Q: The target is the DUF1922 domain-containing protein from Ignisphaera, with this sequence: MTLYAIIQCPKCKQYIAVREGSKTFRCPYCGTRNRLLDDSGKPILRIYMIVEGRRVPEVLAAIKSGKLSL

The starting binder is this antibody Fv: VH: QVQLVQSGAEVKKPGASVKVSCKASGYTFDSDFIHWVRQAPGQGLEWMGTIGVILDIINYAQKFQGRVSMTRDTSTSTVYMELSSLRYEDTAVYYCARVLEVKGPSGRYKNTGALGYWGQGTLVTVSS VL: QSVLTQPASVSGSPGQSITISCTGTSSDIGRYAIVSWYQQHPGKAPKLMIYEDSKRPSGVSSRFSGSKSGNTASLTISGLQAEDEADYYCFSNGNNRNIVFGGGTKLTVL

Backbone model:
Amino acid sequence: MTLYAIIQCPKCKQYIAVREGSKTFRCPYCGTRNRLLDDSGKPILRIYMIVEGRRVPEVLAAIKSGKLSL
Amino acid sequence: QVQLVQSGAEVKKPGASVKVSCKASGYTFDSDFIHWVRQAPGQGLEWMGTIGVILDIINYAQKFQGRVSMTRDTSTSTVYMELSSLRYEDTAVYYCARVLEVKGPSGRYKNTGALGYWGQGTLVTVSS
Amino acid sequence: QSVLTQPASVSGSPGQSITISCTGTSSDIGRYAIVSWYQQHPGKAPKLMIYEDSKRPSGVSSRFSGSKSGNTASLTISGLQAEDEADYYCFSNGNNRNIVFGGGTKLTVL
């Protein structure tokens, strides 16, 4: 199964999902490229949770509606 | 008054399983996360995992992956932690804890990530 | 498995201030981690003393303060009193891979 990290974009502050293990990502809302992992694989942004890909839409929707507090 | 009330002490043999309950009272389930933490006699606190009670999003500590199962029953405001394949070193007090939420600038409650409310603890003894 | 490093014990006399350190051995304390502190008296459940690095919950004495710098969080207790004698734990939460308690510190007063 494919796992995703739920993070907050450092520029636009939107909550997004990034495939686990990705060193970099592009925010789908503001387009900013950012690093998630340093050269040793350590996170450089807060990871709020790790979820299965099938759960990502449900989790992001719950965060946006305020149903799930982060 | 917020209370987390846990099930009573258990004595189990090696290889068995134990299921501890944690019932919220004095409020409805309005916190998103309950954590489980254990403490072996004379030892420190050890984080075991988290269950989201609104959505059943679960995060297990790697040490317990494969042996621990966390579930919830929203109709009774109860979460459960089940630990299988018990060993002598699993003898501990098991706590449930609710995340502290505080009102943010927007008026919405925020998850602080801190364990604000604790159950009384459940002693699980693994003995032959 | 990450473990936050705390001194095993600290001591102080009534009225003094003491500081308990909490250092991440895998750099899991810092800009993207949130630290909380817990007091535990023998036979009792832990009590939250500090959340979000430096904030006090309602009902916690202003003698307790928290700070964080680099990879180290600190709990400072001023005006030590006999009832402050307890075990103290830091807890790091903010990196889903490294949610962890420190090893604990026994505070002895006098």

A: Every structure and every effect on binding here is a computed prediction, not a measurement.

Q: With each chain numbered sequentially, would heavy-chain L55Y make the binder better?

A: Probably not; it looks far worse in the prediction. Heavy-chain Leu55, in CDR-H2, rests against Glu58 and Val59 on a target helix. With tyrosine there, no reliable bound arrangement emerges. The larger, more polar ring may fit this patch less well than leucine. The starting design remains the incumbent.

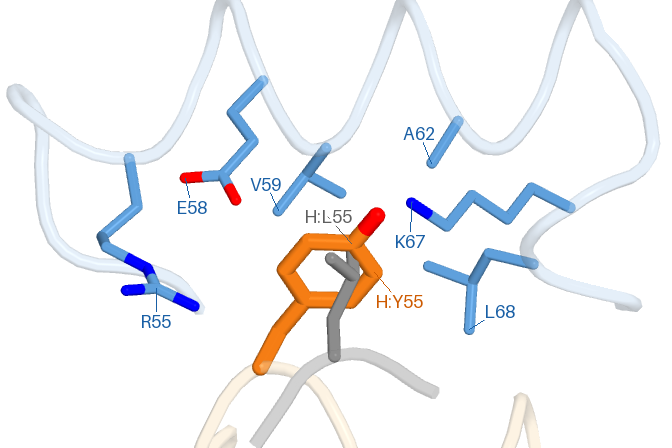
Heavy-chain L55Y, with the old side chain gray, the new one orange and target residues, including Glu58 and Val59, blue. Only one of the repeated predictions is pictured each time, with dashes for its possible hydrogen bonds; the discussion ignores those that don't recur across predictions.

Q: Is binding lost with heavy-chain N111D?

A: Yes, predicted binding declines sharply. Heavy-chain Asn111, in CDR-H3, lies against the target's Leu70, and the mutant cannot be placed with confidence. Aspartate is nearly the same shape, so its negative charge or its lack of a side-chain hydrogen-bond donor may be responsible.

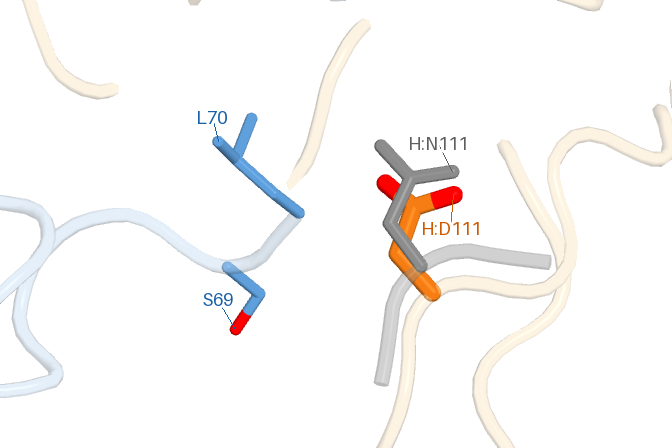
Heavy-chain N111D, overlaid on the earlier design's pose, beside target Ser69 and Leu70.

Q: How would heavy-chain I54P change the interaction with the target?

A: It is predicted to weaken it. Heavy-chain Ile54 leans on the target's Lys67, while the mutant's position on the target is uncertain. Proline offers less reach and restricts the backbone, which could reshape CDR-H2.

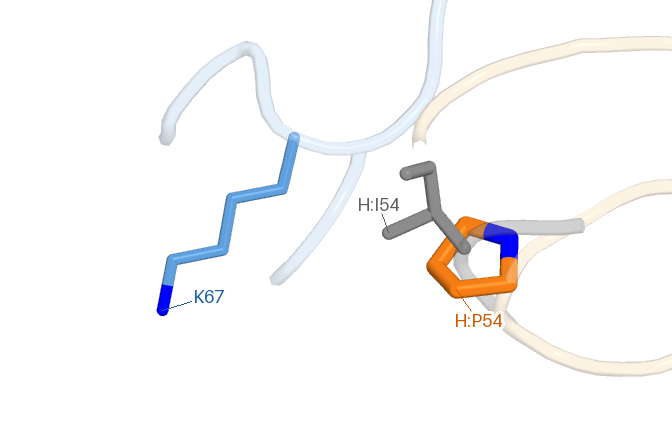
Heavy-chain I54P beside target Lys67.

Q: Is binding preserved, improved, or reduced following heavy-chain K110D?

A: Greatly reduced, by the prediction. Heavy-chain Lys110 only grazes the target's Leu70, yet the mutant has no convincing bound structure. So faint a contact doesn't explain the loss, though reversing a charge might disturb CDR-H3.

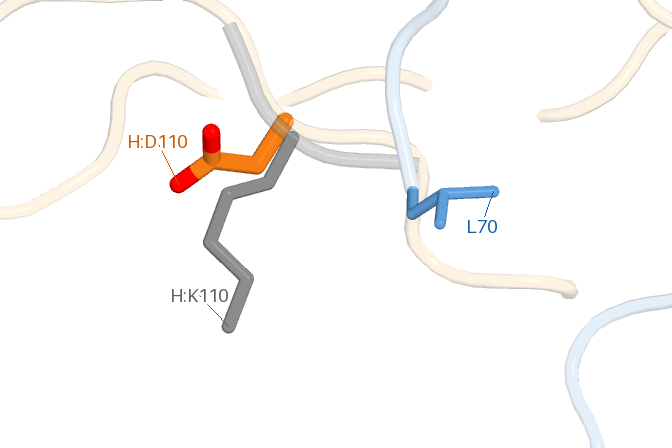
Heavy-chain K110D, overlaid on the earlier design's pose, near target Leu70.

Q: Should I expect heavy-chain N111S to boost binding?

A: No, expect a decline. Serine is neutral and polar like asparagine, but shorter, so it may not maintain the contact with the target's Leu70. That is an inference, since the mutant's contacts cannot be read reliably.

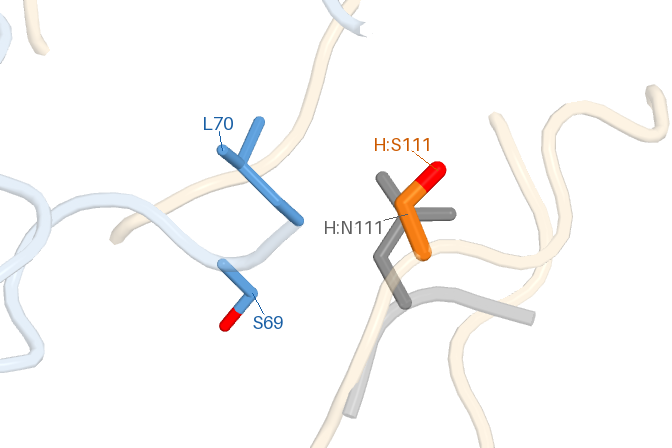
Heavy-chain N111S with target Ser69 and Leu70.

Q: Would light-chain G94Y make the binder better?

A: Probably not; predicted binding looks about unchanged. Light-chain Gly94, in CDR-L3, makes a backbone-to-backbone hydrogen bond with the target's Ile47. Tyrosine gives that up and settles against the target's Pro43.

Its neighbours adjust too. Light-chain Tyr32 leaves target Pro43 and gains a hydrogen bond to the backbone of target Ile44. Light-chain Asn95 picks up target Ile47, while light-chain Asn96 loses target Ile50. The gains and losses seem to cancel, and the edit is not kept.

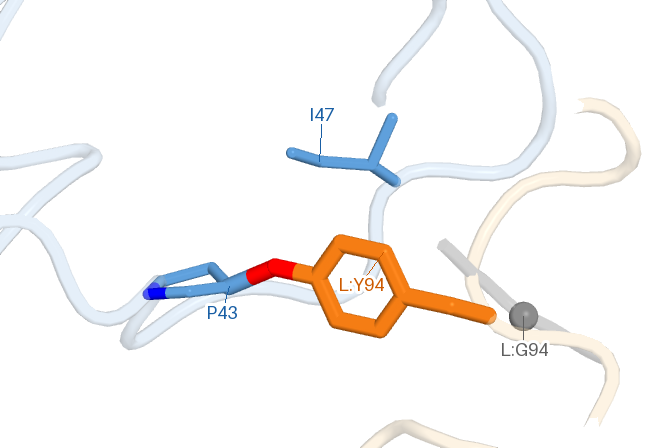
Light-chain G94Y with target Pro43 and Ile47, the old binder overlaid on the new pose.

Q: Is binding lost with light-chain Y32N?

A: No, a gain is predicted. Light-chain Tyr32, in CDR-L1, spreads along the target loop from Pro43 to Arg46 and hydrogen-bonds to the backbone of Pro43. Asparagine keeps only the packing against target Ile44 and Leu45. A smaller footprint doesn't itself explain a gain, but a compact polar side chain may sit more easily beside this loop than a bulky ring. This mutant becomes the incumbent.

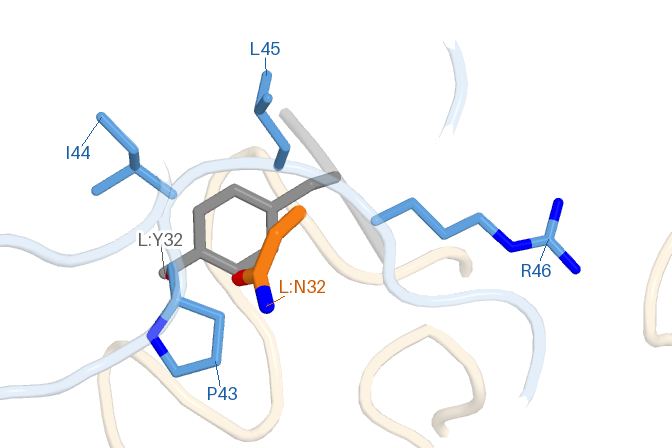
Light-chain Y32N alongside target Pro43, Ile44, Leu45 and Arg46.

Q: With that edit carried forward, how would heavy-chain L55V change the interaction?

A: It would be expected to weaken it greatly. Leucine's packing against target Glu58 and Val59 gives way to a complex too uncertain to interpret. Valine is also hydrophobic, but it is shorter and branches closer to the backbone. Together with the tyrosine result, this suggests that length and shape matter here.

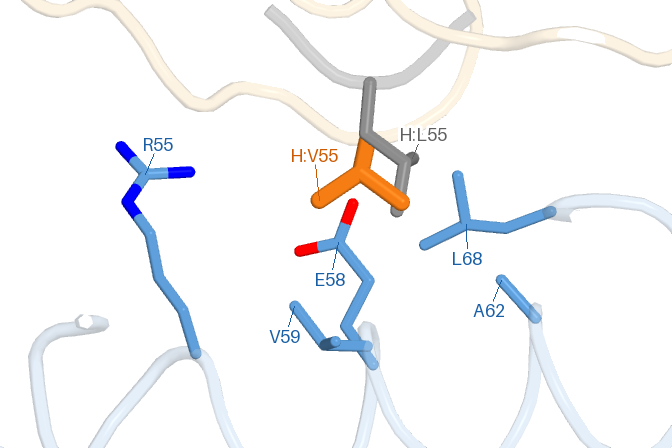
Heavy-chain L55V facing target Arg55, Glu58, Val59 and Ala62.

Q: Is binding preserved, improved, or reduced following heavy-chain R108I?

A: Reduced, and the predicted drop is large. In the incumbent, heavy-chain Arg108 of CDR-H3 hydrogen-bonds to the backbone of the target's Ile63. An isoleucine side chain cannot make that bond, which may be why the mutant finds no dependable seat on the target.

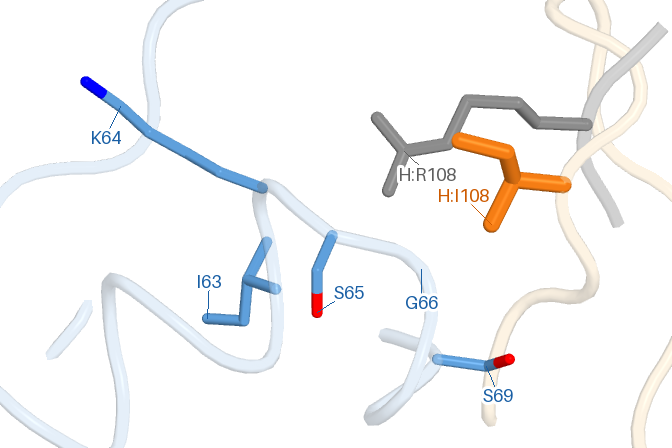
Heavy-chain R108I near target Ile63, Lys64, Ser65 and Gly66.

Q: Should I expect heavy-chain N111L to boost binding?

A: No, expect a steep decline. Leucine might seem a natural partner for the target's Leu70, which asparagine touches, but no trustworthy complex results. Charged, smaller and hydrophobic replacements all fare worse, suggesting that this position needs both the size and the neutral amide of asparagine.

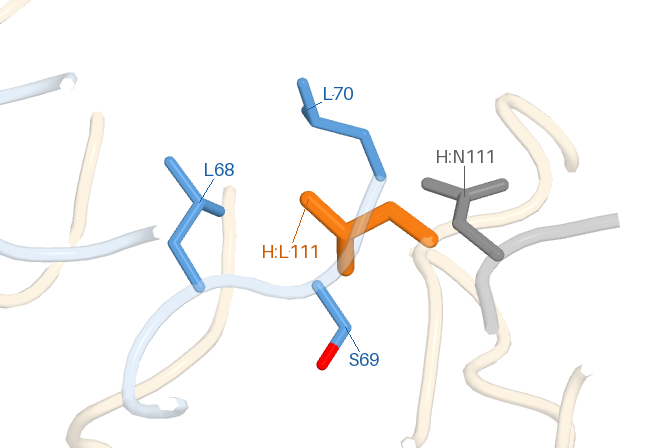
Heavy-chain N111L with target Leu68, Ser69 and Leu70.

Q: Would heavy-chain E101N make the binder better?

A: Probably not; it looks much the same in the prediction. Heavy-chain Glu101, in CDR-H3, just brushes the target's Ser69, and asparagine makes no consistent contact. Light-chain Asn32 also loses touch with target Ile44. The glutamate's charge appears to contribute little, and the incumbent stands.

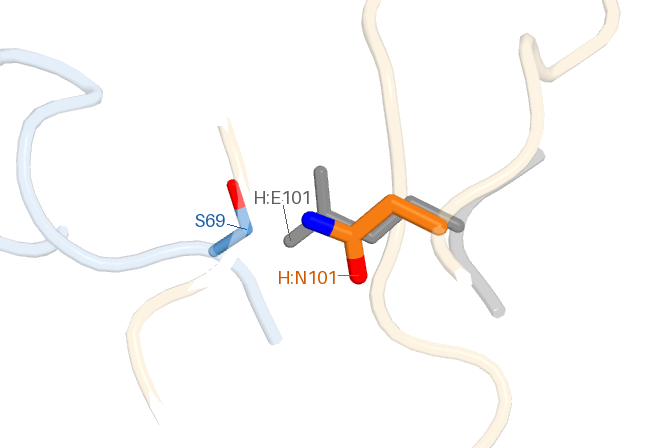
Heavy-chain E101N near target Ser69.

Q: Is binding lost with light-chain G94S?

A: Yes, modelled binding declines. Glycine's backbone hydrogen bond with target Ile47 disappears, and serine finds no lasting contact in its place. As with tyrosine here, light-chain Asn95 gains target Ile47 and light-chain Asn96 loses target Ile50. Tyrosine may compensate by reaching target Pro43, which serine does not do, although the two mutants also differ at light-chain position 32.

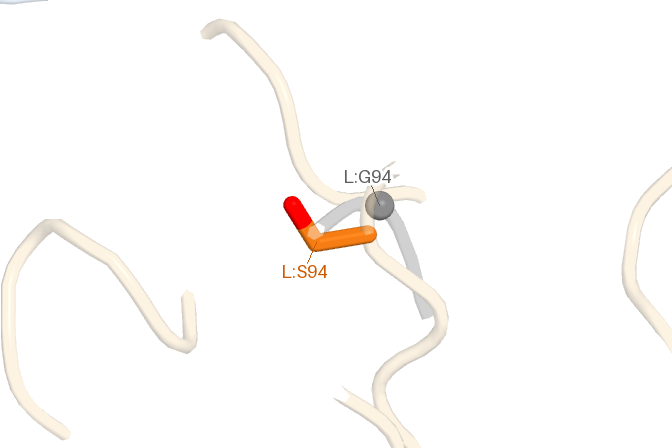
Light-chain G94S, the old binder overlaid on the new pose, with no target residue near enough to draw.

Q: How would heavy-chain L55H change the interaction with the target?

A: The prediction is that it would weaken it severely. Histidine puts a polar ring where leucine meets target Glu58 and Val59, and the binding geometry becomes unclear. Like the tyrosine and valine results, this points to a helix surface suited to leucine's particular aliphatic shape.

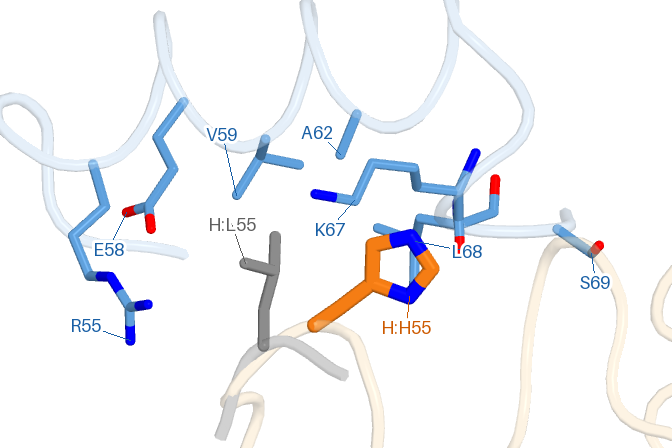
Heavy-chain L55H, overlaid on the earlier design's pose, with target residues including Glu58, Val59 and Ala62.

Q: Is binding preserved, improved, or reduced following light-chain N96V?

A: Improved, and the predicted gain is large. In the incumbent, light-chain Asn96 of CDR-L3 lies against target Ile47, Met49 and Ile50. Valine forms a backbone-to-backbone hydrogen bond with target Ile47 and nestles along the strand residues Tyr48, Met49 and Ile50. Heavy-chain Asn59 also gains a hydrogen bond to the backbone of target Ile50.

Valine is hydrophobic and favors an extended backbone, so it plausibly matches this largely nonpolar strand while aligning the loop for backbone pairing. This mutant, which also carries light-chain Y32N, becomes the incumbent.

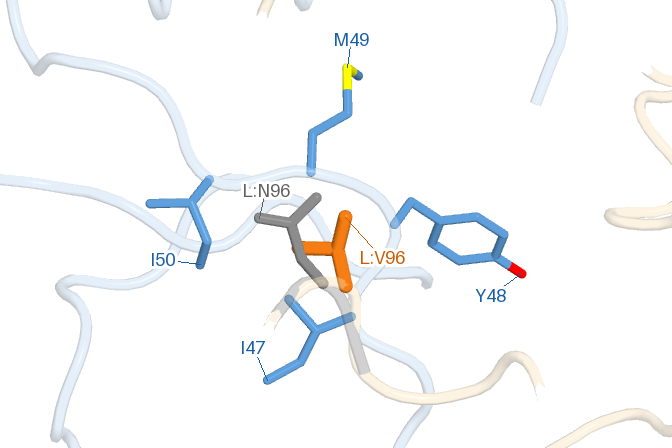
Light-chain N96V alongside target Ile47, Tyr48, Met49 and Ile50.

Q: Should I expect heavy-chain F33I to boost binding?

A: No, expect a large decline. Heavy-chain Phe33, in CDR-H1, spans the target's Met49 and Leu68, whereas isoleucine holds on to neither. The broad ring seems necessary to bridge them. New hydrogen bonds involving the backbone, between heavy-chain Leu55 and target Arg55 and between light-chain Asn32 and target Leu45, do not make up the difference.

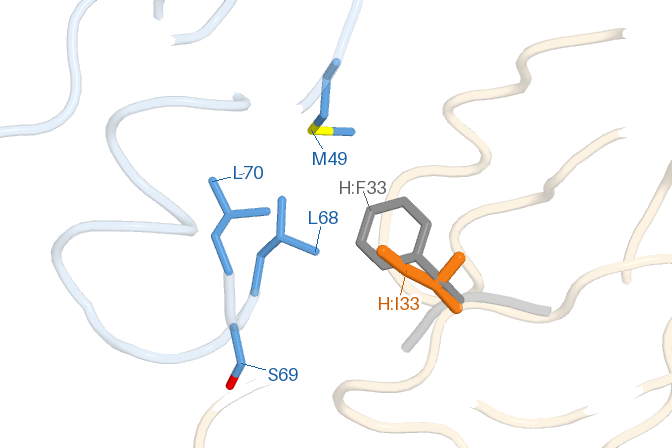
Heavy-chain F33I with target Met49, Leu68, Ser69 and Leu70.

Q: Would light-chain N95S make the binder better?

A: Probably not; predicted binding looks far worse. Light-chain Asn95 sits against the target's Pro43. Serine keeps that contact, adds packing against target Ile47 and hydrogen-bonds to the target backbone at Leu45 and Ile47. Light-chain Gly94 also gains a backbone hydrogen bond with target Arg46.

Elsewhere, however, heavy-chain Asp32 parts from target Leu68, heavy-chain Ile57 from target Arg55, and light-chain Ile34 from target Arg46. A closer local fit may pull the rest of the interface out of position. The edit is not kept.

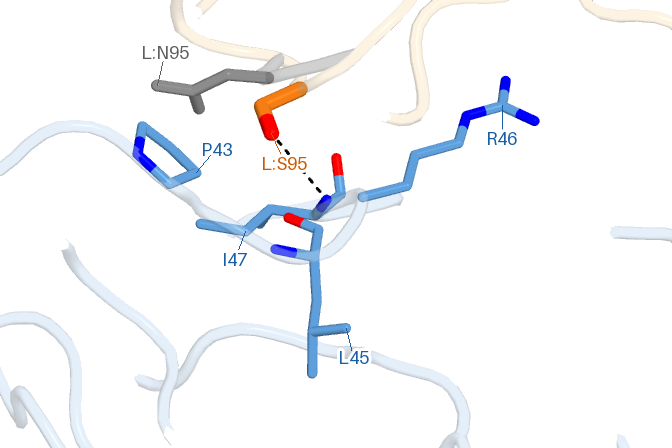
Light-chain N95S with target Pro43, Leu45, Arg46 and Ile47.

Q: Which design is best overall?

A: The one carrying light-chain Y32N+N96V. It is predicted to bind far better than the start, with moderate confidence in its modelled interface. Its sequence is: VH: QVQLVQSGAEVKKPGASVKVSCKASGYTFDSDFIHWVRQAPGQGLEWMGTIGVILDIINYAQKFQGRVSMTRDTSTSTVYMELSSLRYEDTAVYYCARVLEVKGPSGRYKNTGALGYWGQGTLVTVSS VL: QSVLTQPASVSGSPGQSITISCTGTSSDIGRNAIVSWYQQHPGKAPKLMIYEDSKRPSGVSSRFSGSKSGNTASLTISGLQAEDEADYYCFSNGNVRNIVFGGGTKLTVL

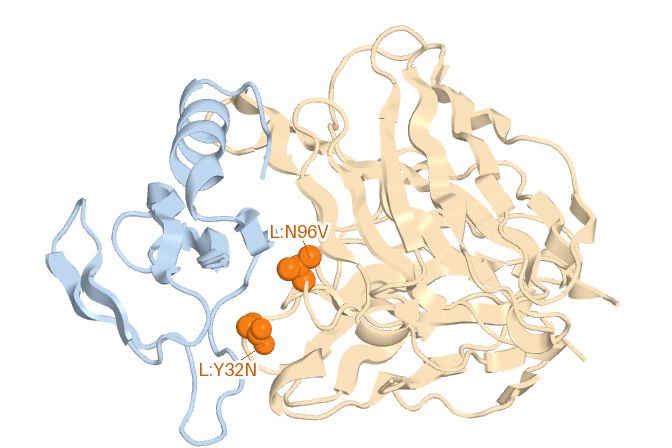
The whole final complex, with the target pale blue, the binder pale orange and the side chains of light-chain Y32N+N96V as orange spheres.

Q: What does this target want from a binder?

A: Along the target's Ile47 to Ile50, the predictions favor backbone pairing supported by hydrophobic packing: valine at light-chain position 96, with light-chain Gly94 and Asn95 retained. Beside target Ile44 and Leu45, they prefer a compact asparagine to tyrosine at light-chain position 32.

On the heavy chain, they favor the aromatic Phe33 against target Met49 and Leu68, the aliphatic Ile54 and Leu55 against target Lys67 and the helix, and the neutral amide of Asn111 beside target Leu70. They also favor keeping the basic heavy-chain Arg108 and Lys110, though neither is a prominent contact in the final complex.

Modelled salt bridges join heavy-chain Asp56 to target Arg55, light-chain Arg31 to target Asp38, and light-chain Arg97 to target Glu20, but no mutant tests their importance.

The predictions argue against aspartate at heavy-chain positions 110 and 111, against rings at heavy-chain position 55, and against treating hydrophobic side chains as interchangeable. They also disfavor new local hydrogen bonds that come at the cost of packing across the wider interface.